Researcher: The target is an ACT domain-containing protein from Cryobacterium arcticum, and the site is a patch of strands and neighbouring loops. The binder is a nanobody, numbered sequentially rather than by an antibody scheme.

Target: MSGAFRDLSVLLADRPGSLAEFGRILGGAGVSLEGGGVFTHEGVAIAHFLVDHAERGRAALEAHGIGPVTISDVVTLRLDQDLPGQLGAFSQTVADAGISIRVQYSDHDHRLVLVVDPDRQAECLRIAAEWDAAREARHA

Starting nanobody: QVQLVESGGGLVQAGGSLRLSCAASGSISRAIVAGWYRQAPGKQRELVAAIMKYDSKLYADSVKGRFTLSRDNAKNTVYLQMNSLKPEDTAVYYCNVLGDGSYWGQGTQVTVSS

Structure prediction before any mutation:
């Protein structure tokens, strides 16, 4: 799927207008932002966003001098909104497998989005798939 | 706890070059961000350059094209190559690493004479 959603990450200057410029460049390239956020540390803005067309987004940003850009595969899953503690319960399952969650946010469709180290991606996908299957069974 | 030690500072004439090193006592391969900052007398500490885990980089506008940030994970070291140095680059340069906490080095003096 050429429109598969992935995490796009980059450092931005922590100053007024940096995020607006980031968004304008991606919008001009036809890249949709479907979740994510920005966190600051000591004058640096660390940006992570779920995007369609991540390679197009990277090319557009880098052509405007923003980057290098990193693209990461994600793991997504749904939490049961009727049950409190779901993030904690899922995250504990990931922790029990010895997998560190590097980035976590929600997308615009109520999915939990995770970035893990690439060598743990396949295992984390299996954990998320089992979680989703159990959730679907509860609602069936 | 991570201990950071900067080195490579000194006195250099304008147009010259220096290479700063920031050696960490522990692994930096999993650090979220590592960076170099500088503080001139009477000024606030400012970002010079930063690097993410997967080598995304940010440079202050004043140093773009002249400074190059890199890292060597095997040596747990972050480098700042400073070329075409100017008197306004004179400052104490500090390394910061964000991992399981935020850690600073003690600083290394860079003095650029005109």
């Amino acid at each position: 799927m050429s429109g598969a959603f992935r995490d796009l990450s980059v450092l931005l200057a922590d100053r007024p207008g940096s995020l607006a410029e980031f968004g304008r460049i991606l919008g001009g390239a036809g890249v949709s932002l479907e979740g994510g956020g920005v966190f600051t540390h000591e004058g640096v803005a660390i940006a992570h966003f779920l995007v369609d067309h991540a390679e197009r987004g990277r090319a557009a940003l880098e052509a405007h001098g923003i980057g290098p850009v990193t693209i990461s595969d994600v793991v997504t899953l749904r939490l049961d909104q009727d049950l409190p503690g779901q993030l904690g319960a899922f995250s504990q399952t990931v922790a029990d497998a010895g997998i560190s969650i590097r980035v976590q946010y929600s997308d615009h469709d109520h999915r939990l989005v995770l970035v893990v180290d690439p060598d743990r991606q396949a295992e984390c996908l299996r954990i998320a798939a089992e979680w989703d299957a159990a959730r679907e069974a509860r609602h069936a | 706890q991570v201990q950071l030690v900067e080195s490579g500072g000194g006195l250099v004439q304008a147009g010259g070059s220096l290479r700063l090193s920031c050696a960490a006592s522990g692994s930096i391969s999993r650090a979220i961000v590592a960076g170099w900052y500088r503080q001139a007398p009477g000024k606030q500490r400012e970002l010079v350059a930063a690097i993410m885990k997967y080598d995304s980089k940010l440079y202050a506008d004043s140093v773009k094209g002249r400074f190059t940030l890199s890292r060597d994970n095997a040596k747990n070291t972050v480098y700042l190559q400073m070329n075409s140095l100017k008197p306004e680059d004179t400052a104490v340069y500090y390394c910061n690493v964000l991992g399981d906490g935020s850690y600073w080095g003690q600083g290394t003096q860079v003095t650029v004479s005109s």

Modeller: Every structure here is computed, and each effect on binding comes from a calculated assessment of the interface, not a measurement. Each mutant is compared with the baseline, the best design so far.

Researcher: What does I51A/D55M do? These CDR2 residues only graze target L11 and P68, respectively.

Modeller: It is expected to hurt, so the baseline stays. Both contacts remain marginal and do not explain the loss.

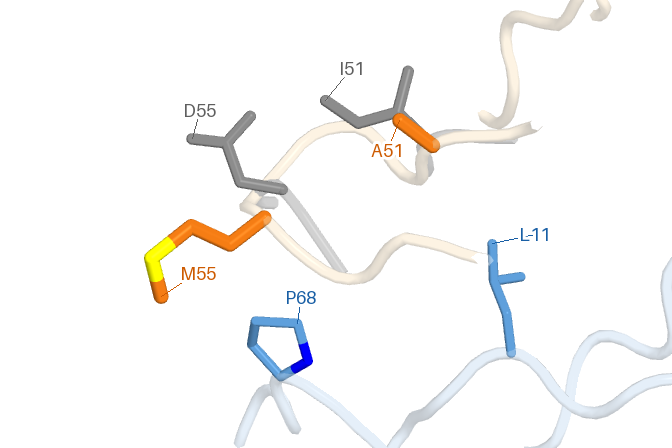
I51A/D55M beside target L11 and P68, with old side chains gray, new ones orange and target residues blue. Each close-up shows one of several predicted models, with close polar atoms joined by dashes; the discussion ignores those that don't recur across predictions.

Researcher: And I51T/L58G/N96I? I51 skims target L11, L58 rests against target L11, L12, A13 and V44, and CDR3's N96 hydrogen-bonds to target H41.

Modeller: That is expected to hurt badly. No reliable pose emerges; stripping away leucine's hydrophobic contact is one plausible cause.

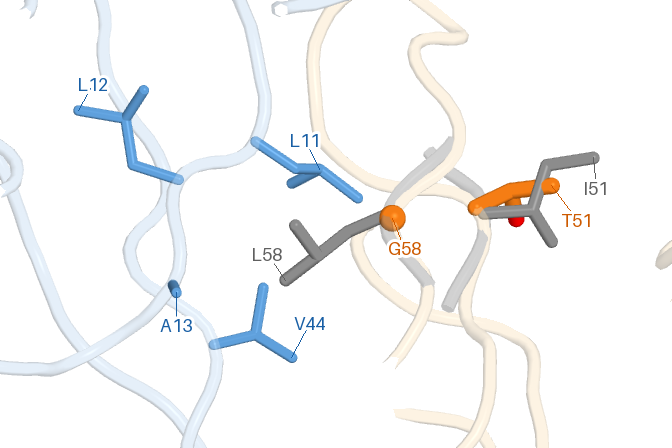
L58G and I51T overlaid on the earlier pose, near target L11, L12, A13 and V44.

Researcher: S56G/L58K/N96P changes L58 and N96 again, plus S56, which hydrogen-bonds to target T70 and the P68 backbone.

Modeller: It too is expected to hurt greatly, leaving the pose uncertain. Lysine may suit the nonpolar patch poorly, and proline could distort the binder's backbone.

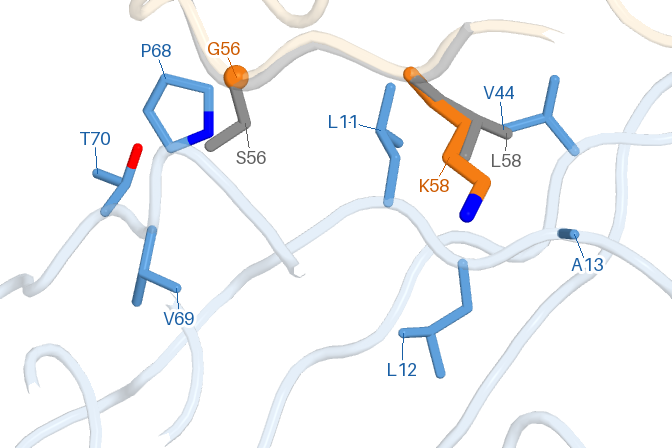
L58K and S56G overlaid on the earlier pose, near target L11, V44, P68 and T70.

Researcher: What about Y54L/D55E/S102T? Y54 meets target T70, with a backbone hydrogen bond, while D55 and CDR3's S102 brush target P68 and H41.

Modeller: These replacements are expected to hurt. T102 leans on target H41 and E55 stays peripheral. L54 still touches target T70 but loses the hydrogen bond, which may be the cost.

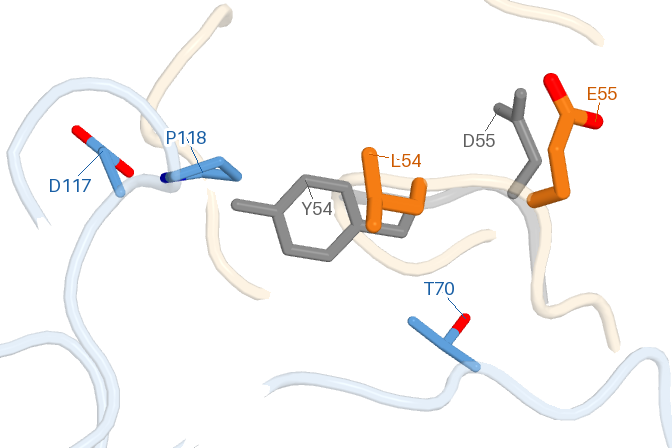
Y54L and D55E with target T70, D117 and P118.

Researcher: D55Y/S56T/L58P alters the CDR2 stretch facing target P68, T70 and the L11 patch.

Modeller: Expect it to hurt severely. With no dependable pose, I can only suspect that proline disrupts this stretch.

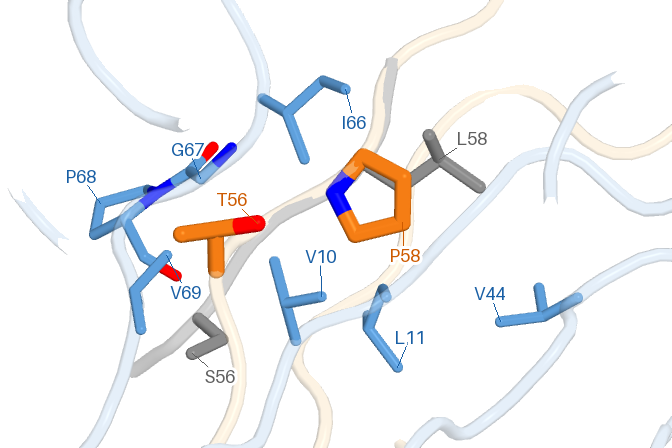
L58P and S56T overlaid on the earlier pose, near target L11, V44 and P68.

Researcher: How about M52L/Y54R/D55G? M52 lies against target L11, Y54 against target T70, and D55 near target P68.

Modeller: The combination is expected to hurt heavily. Its placement is uncertain, though arginine might be unwelcome near the target's positive R102.

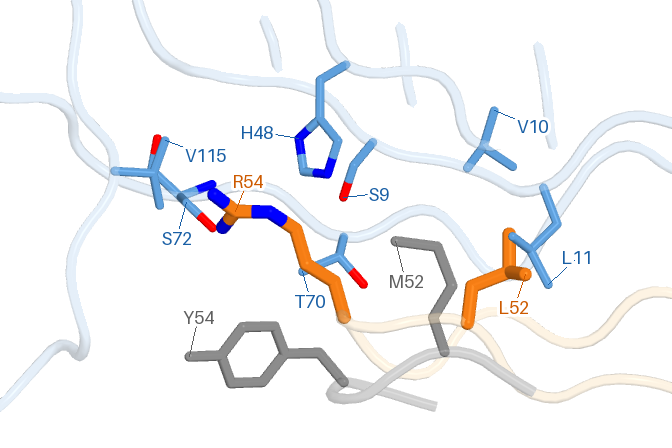
M52L and Y54R overlaid on the earlier pose, near target L11, H48 and T70.

Researcher: And V33Y/Y54V? CDR1's V33 contacts target I46, and Y54 contacts target T70.

Modeller: This pair is expected to hurt sharply, with no convincing pose. Tyrosine may be too bulky at 33, or valine too small at 54.

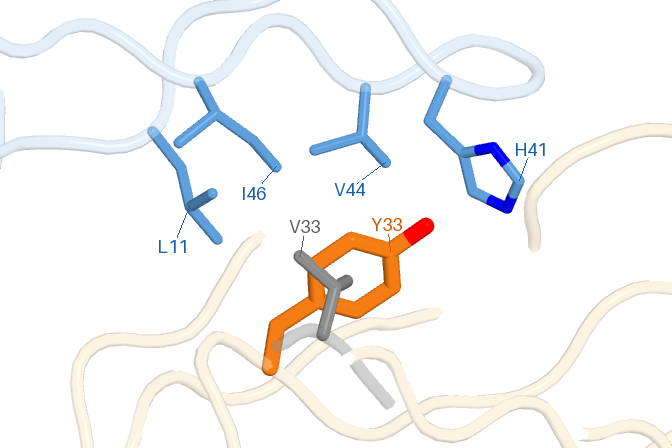
V33Y with target L11, H41, V44 and I46.

Researcher: M52E/Y54F/S56A replaces the methionine on target L11 and the residues hydrogen-bonded to target T70 and P68.

Modeller: It is expected to help greatly and becomes the baseline. E52 keeps target L11 and hydrogen-bonds to target S9 and H48. F54 nestles among target H48, T70, R102, V103 and V115, while A56 meets target S9; both make backbone hydrogen bonds to target T70. Elsewhere, A50 gains target V44, and K53 trades its salt bridge to target D117 for a hydrogen bond to the target R102 backbone. Losing the hydroxyl may let the ring settle deeper, but no replacement can be credited alone.

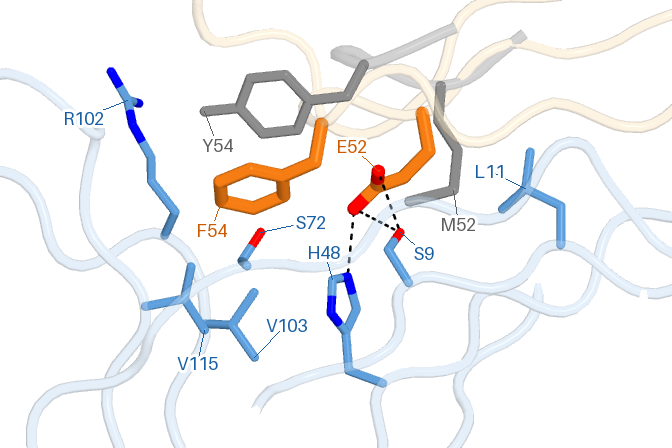
Y54F and M52E with target S9, L11, H48, R102, V103 and V115.

Researcher: What of R30N/K53R? CDR1's R30 now hydrogen-bonds to target S100 and lies near target R102, which K53 contacts.

Modeller: This is expected to help, and both carry forward. N30 hydrogen-bonds to target R102, R53 lies against that residue despite their like charges, and F54 loses target V103. Relieving repulsion at 30 is a plausible reason.

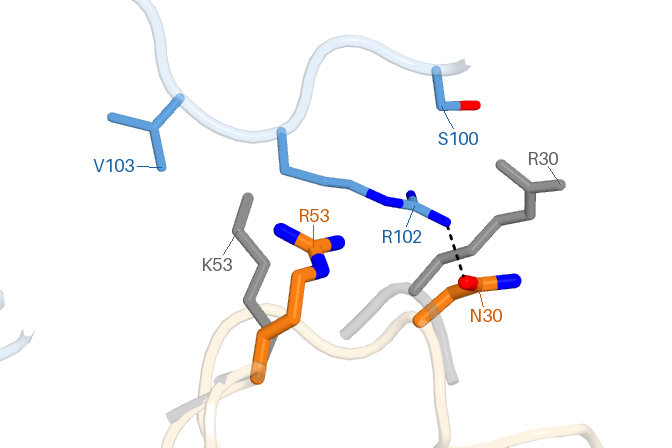
R30N/K53R with target S100, R102 and V103.

Researcher: R53K/S102Q changes the arginine against target R102 and the serine skimming target H41 and E42.

Modeller: It is expected to hurt considerably. Yet K53 hydrogen-bonds to the target R102 backbone, Q102 bonds to target H41, and F54 regains target V103. The contacts leave this unexplained.

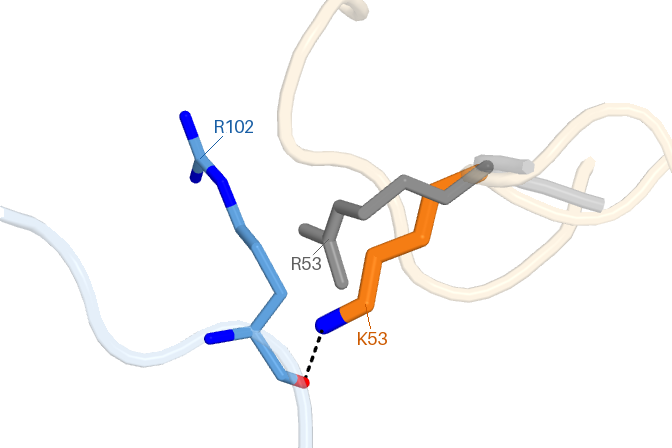
R53K beside target R102.

Researcher: And N30Q/I32R/A56M? N30 bonds to target R102, I32 grazes target I46, and A56 sits by target S9 and T70.

Modeller: Together they are expected to hurt badly. Q30 and R32 find no lasting partner. M56 spreads across target S9, V10, L11 and T70, while E52's bond to target S9 and F54's hold on target T70 disappear. Methionine may wedge the loop away.

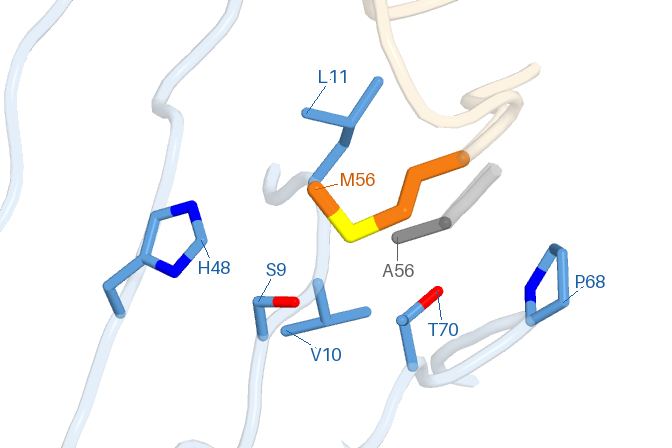
A56M with target S9, V10, L11 and T70.

Researcher: What about E52S/D55G/K57I? E52 engages target S9 and L11, D55 brushes target T70, and K57 pairs backbone to backbone with target P68.

Modeller: Little difference is expected, so the baseline stands. S52 keeps target L11 without the S9 bond, G55 stays marginal, and I57 preserves the pairing, which needs no particular side chain. New contacts from F54 to target S9 and V103, and A56 to target V10, may compensate.

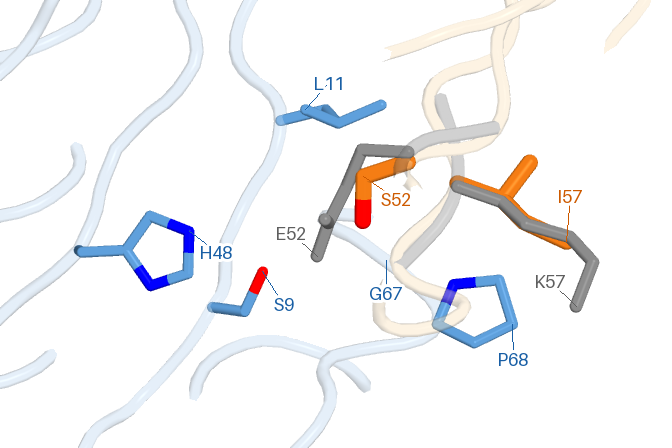
K57I and E52S with target S9, L11, H48 and P68.

Researcher: R53D/F54Y/Y59G changes the arginine on target R102, the ring between target H48 and V115, and a tyrosine skirting target G67 and P68.

Modeller: That mutant is expected to hurt greatly and has no trustworthy pose. The restored hydroxyl may fit poorly, though either other replacement could be responsible.

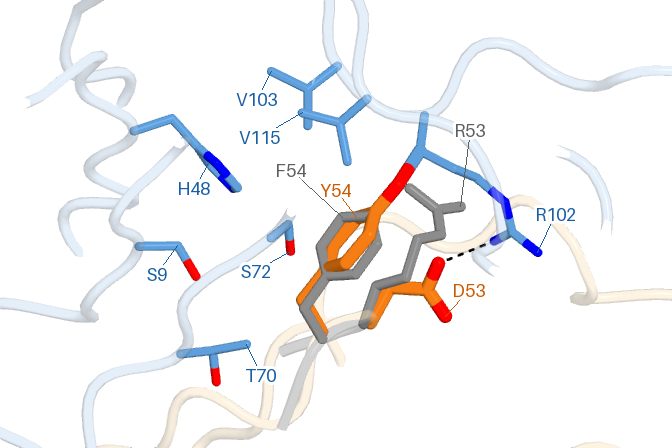
F54Y and R53D with target H48, T70, R102 and V115.

Researcher: How does I32L/E52Y fare? I32 hardly reaches target I46, while E52 meets target S9 and L11.

Modeller: Expect it to hurt substantially. L32 reaches target I46, and Y52 contacts target L11, I46 and H48, hydrogen-bonding to the histidine. But A50 loses target V44, and A56 loses target S9 and its T70 bond, suggesting that the bulky ring displaces CDR2.

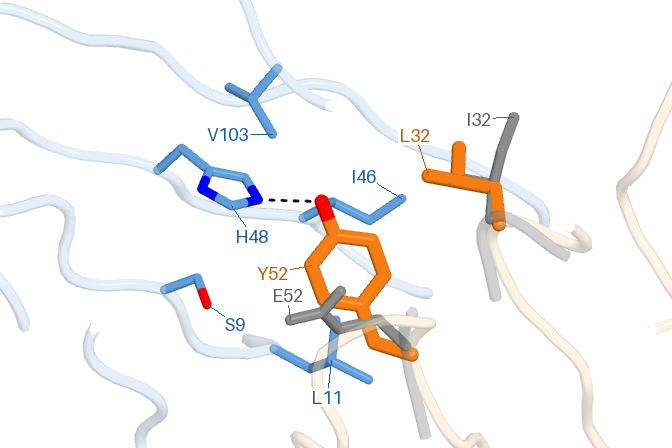
I32L/E52Y with target S9, L11, I46 and H48.

Researcher: And R53K/F54N/L58V? R53 contacts target R102, F54 fills the neighbouring pocket, and L58 covers target L11, L12 and V44.

Modeller: It is expected to hurt severely. N54 hydrogen-bonds to target S9 and keeps T70, and D61 gains a salt bridge with target R15. However, the ring's other contacts vanish and V58 misses target V44, so lost hydrophobic packing probably dominates.

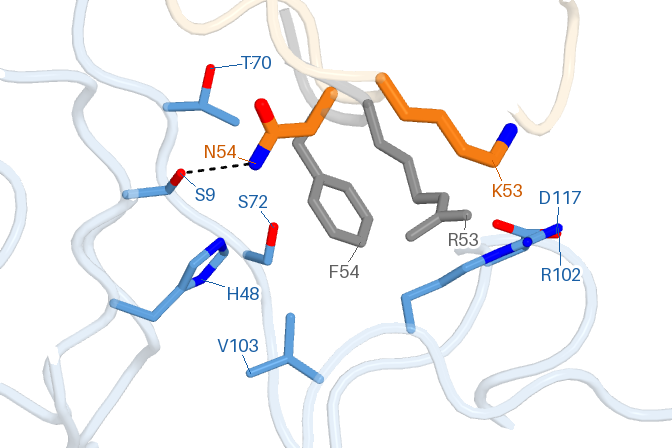
F54N and R53K with target S9, H48, T70 and R102.

Researcher: A50D/K57T/L98H replaces residues resting on target V44, P68 and H41, respectively.

Modeller: This set is expected to hurt heavily. The pose is unresolved, but burying aspartate against valine could be costly.

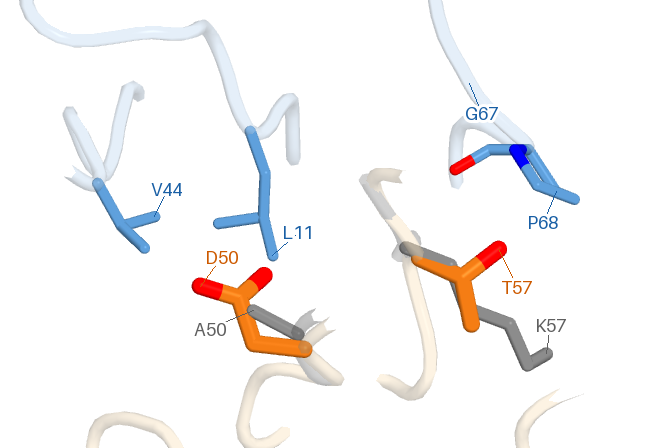
K57T and A50D overlaid on the earlier pose, near target L11, V44, G67 and P68.

Researcher: What about A56P/K57I/S102D? A56 and K57 make backbone hydrogen bonds to target T70 and P68, and S102 lies at the edge of target H41 and E42.

Modeller: It is expected to hurt badly. P56 and I57 stay in contact but lose those bonds, and D102 approaches the like-charged target E42. Since I57 keeps its bond in the earlier mutant, proline, which lacks an amide hydrogen, is a likelier culprit.

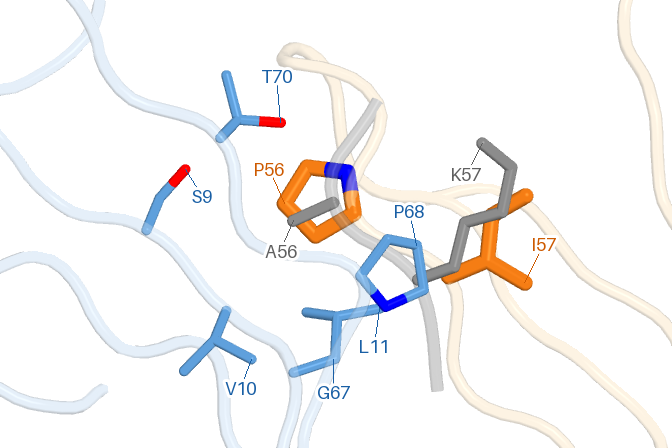
A56P and K57I with target S9, V10, P68 and T70.

Researcher: Which design is best overall?

Modeller: R30N/M52E/K53R/Y54F/S56A, which has a confidently modelled interface and is predicted to bind far better than the start.

Its sequence: QVQLVESGGGLVQAGGSLRLSCAASGSISNAIVAGWYRQAPGKQRELVAAIERFDAKLYADSVKGRFTLSRDNAKNTVYLQMNSLKPEDTAVYYCNVLGDGSYWGQGTQVTVSS

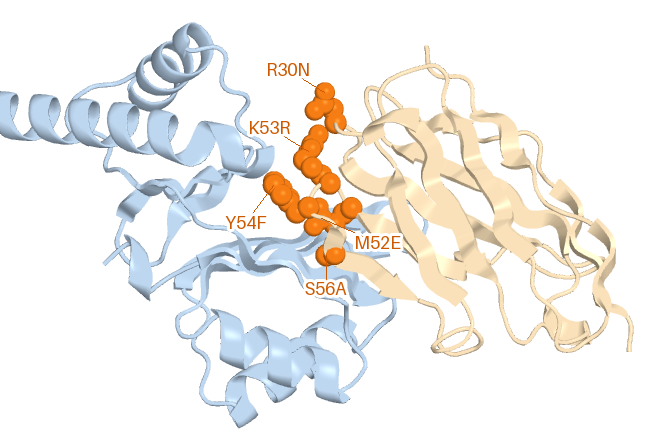
The final complex, with the target pale blue, the binder pale orange and side chains differing from the start as orange spheres.

Researcher: So what does this target want from a binder?

Modeller: The predictions favor an interface centred on CDR2, though grouped replacements make individual preferences tentative. They favor phenylalanine at 54 among target H48, T70, R102 and V115, leucine at 58 over target L11, L12 and V44, and alanines at 50 and 56. Backbone hydrogen bonds from 54, 56 and 57 hold the loop along target T70 and P68. Position 52 appears to accept glutamate or serine, and neutral N30 with R53 suits target R102.

Outside CDR2, V33, N96 and L98 meet target H41, while framework Y37 and W104 meet target E42 and L47 covers target V44. The predictions argue against proline at 56 or 58, bulky replacements at 33 or 56, tyrosine at 52, small or polar residues at 54, and charge against the target's hydrophobic patch. Extra contacts appear to be poor compensation for losing CDR2's backbone bonds.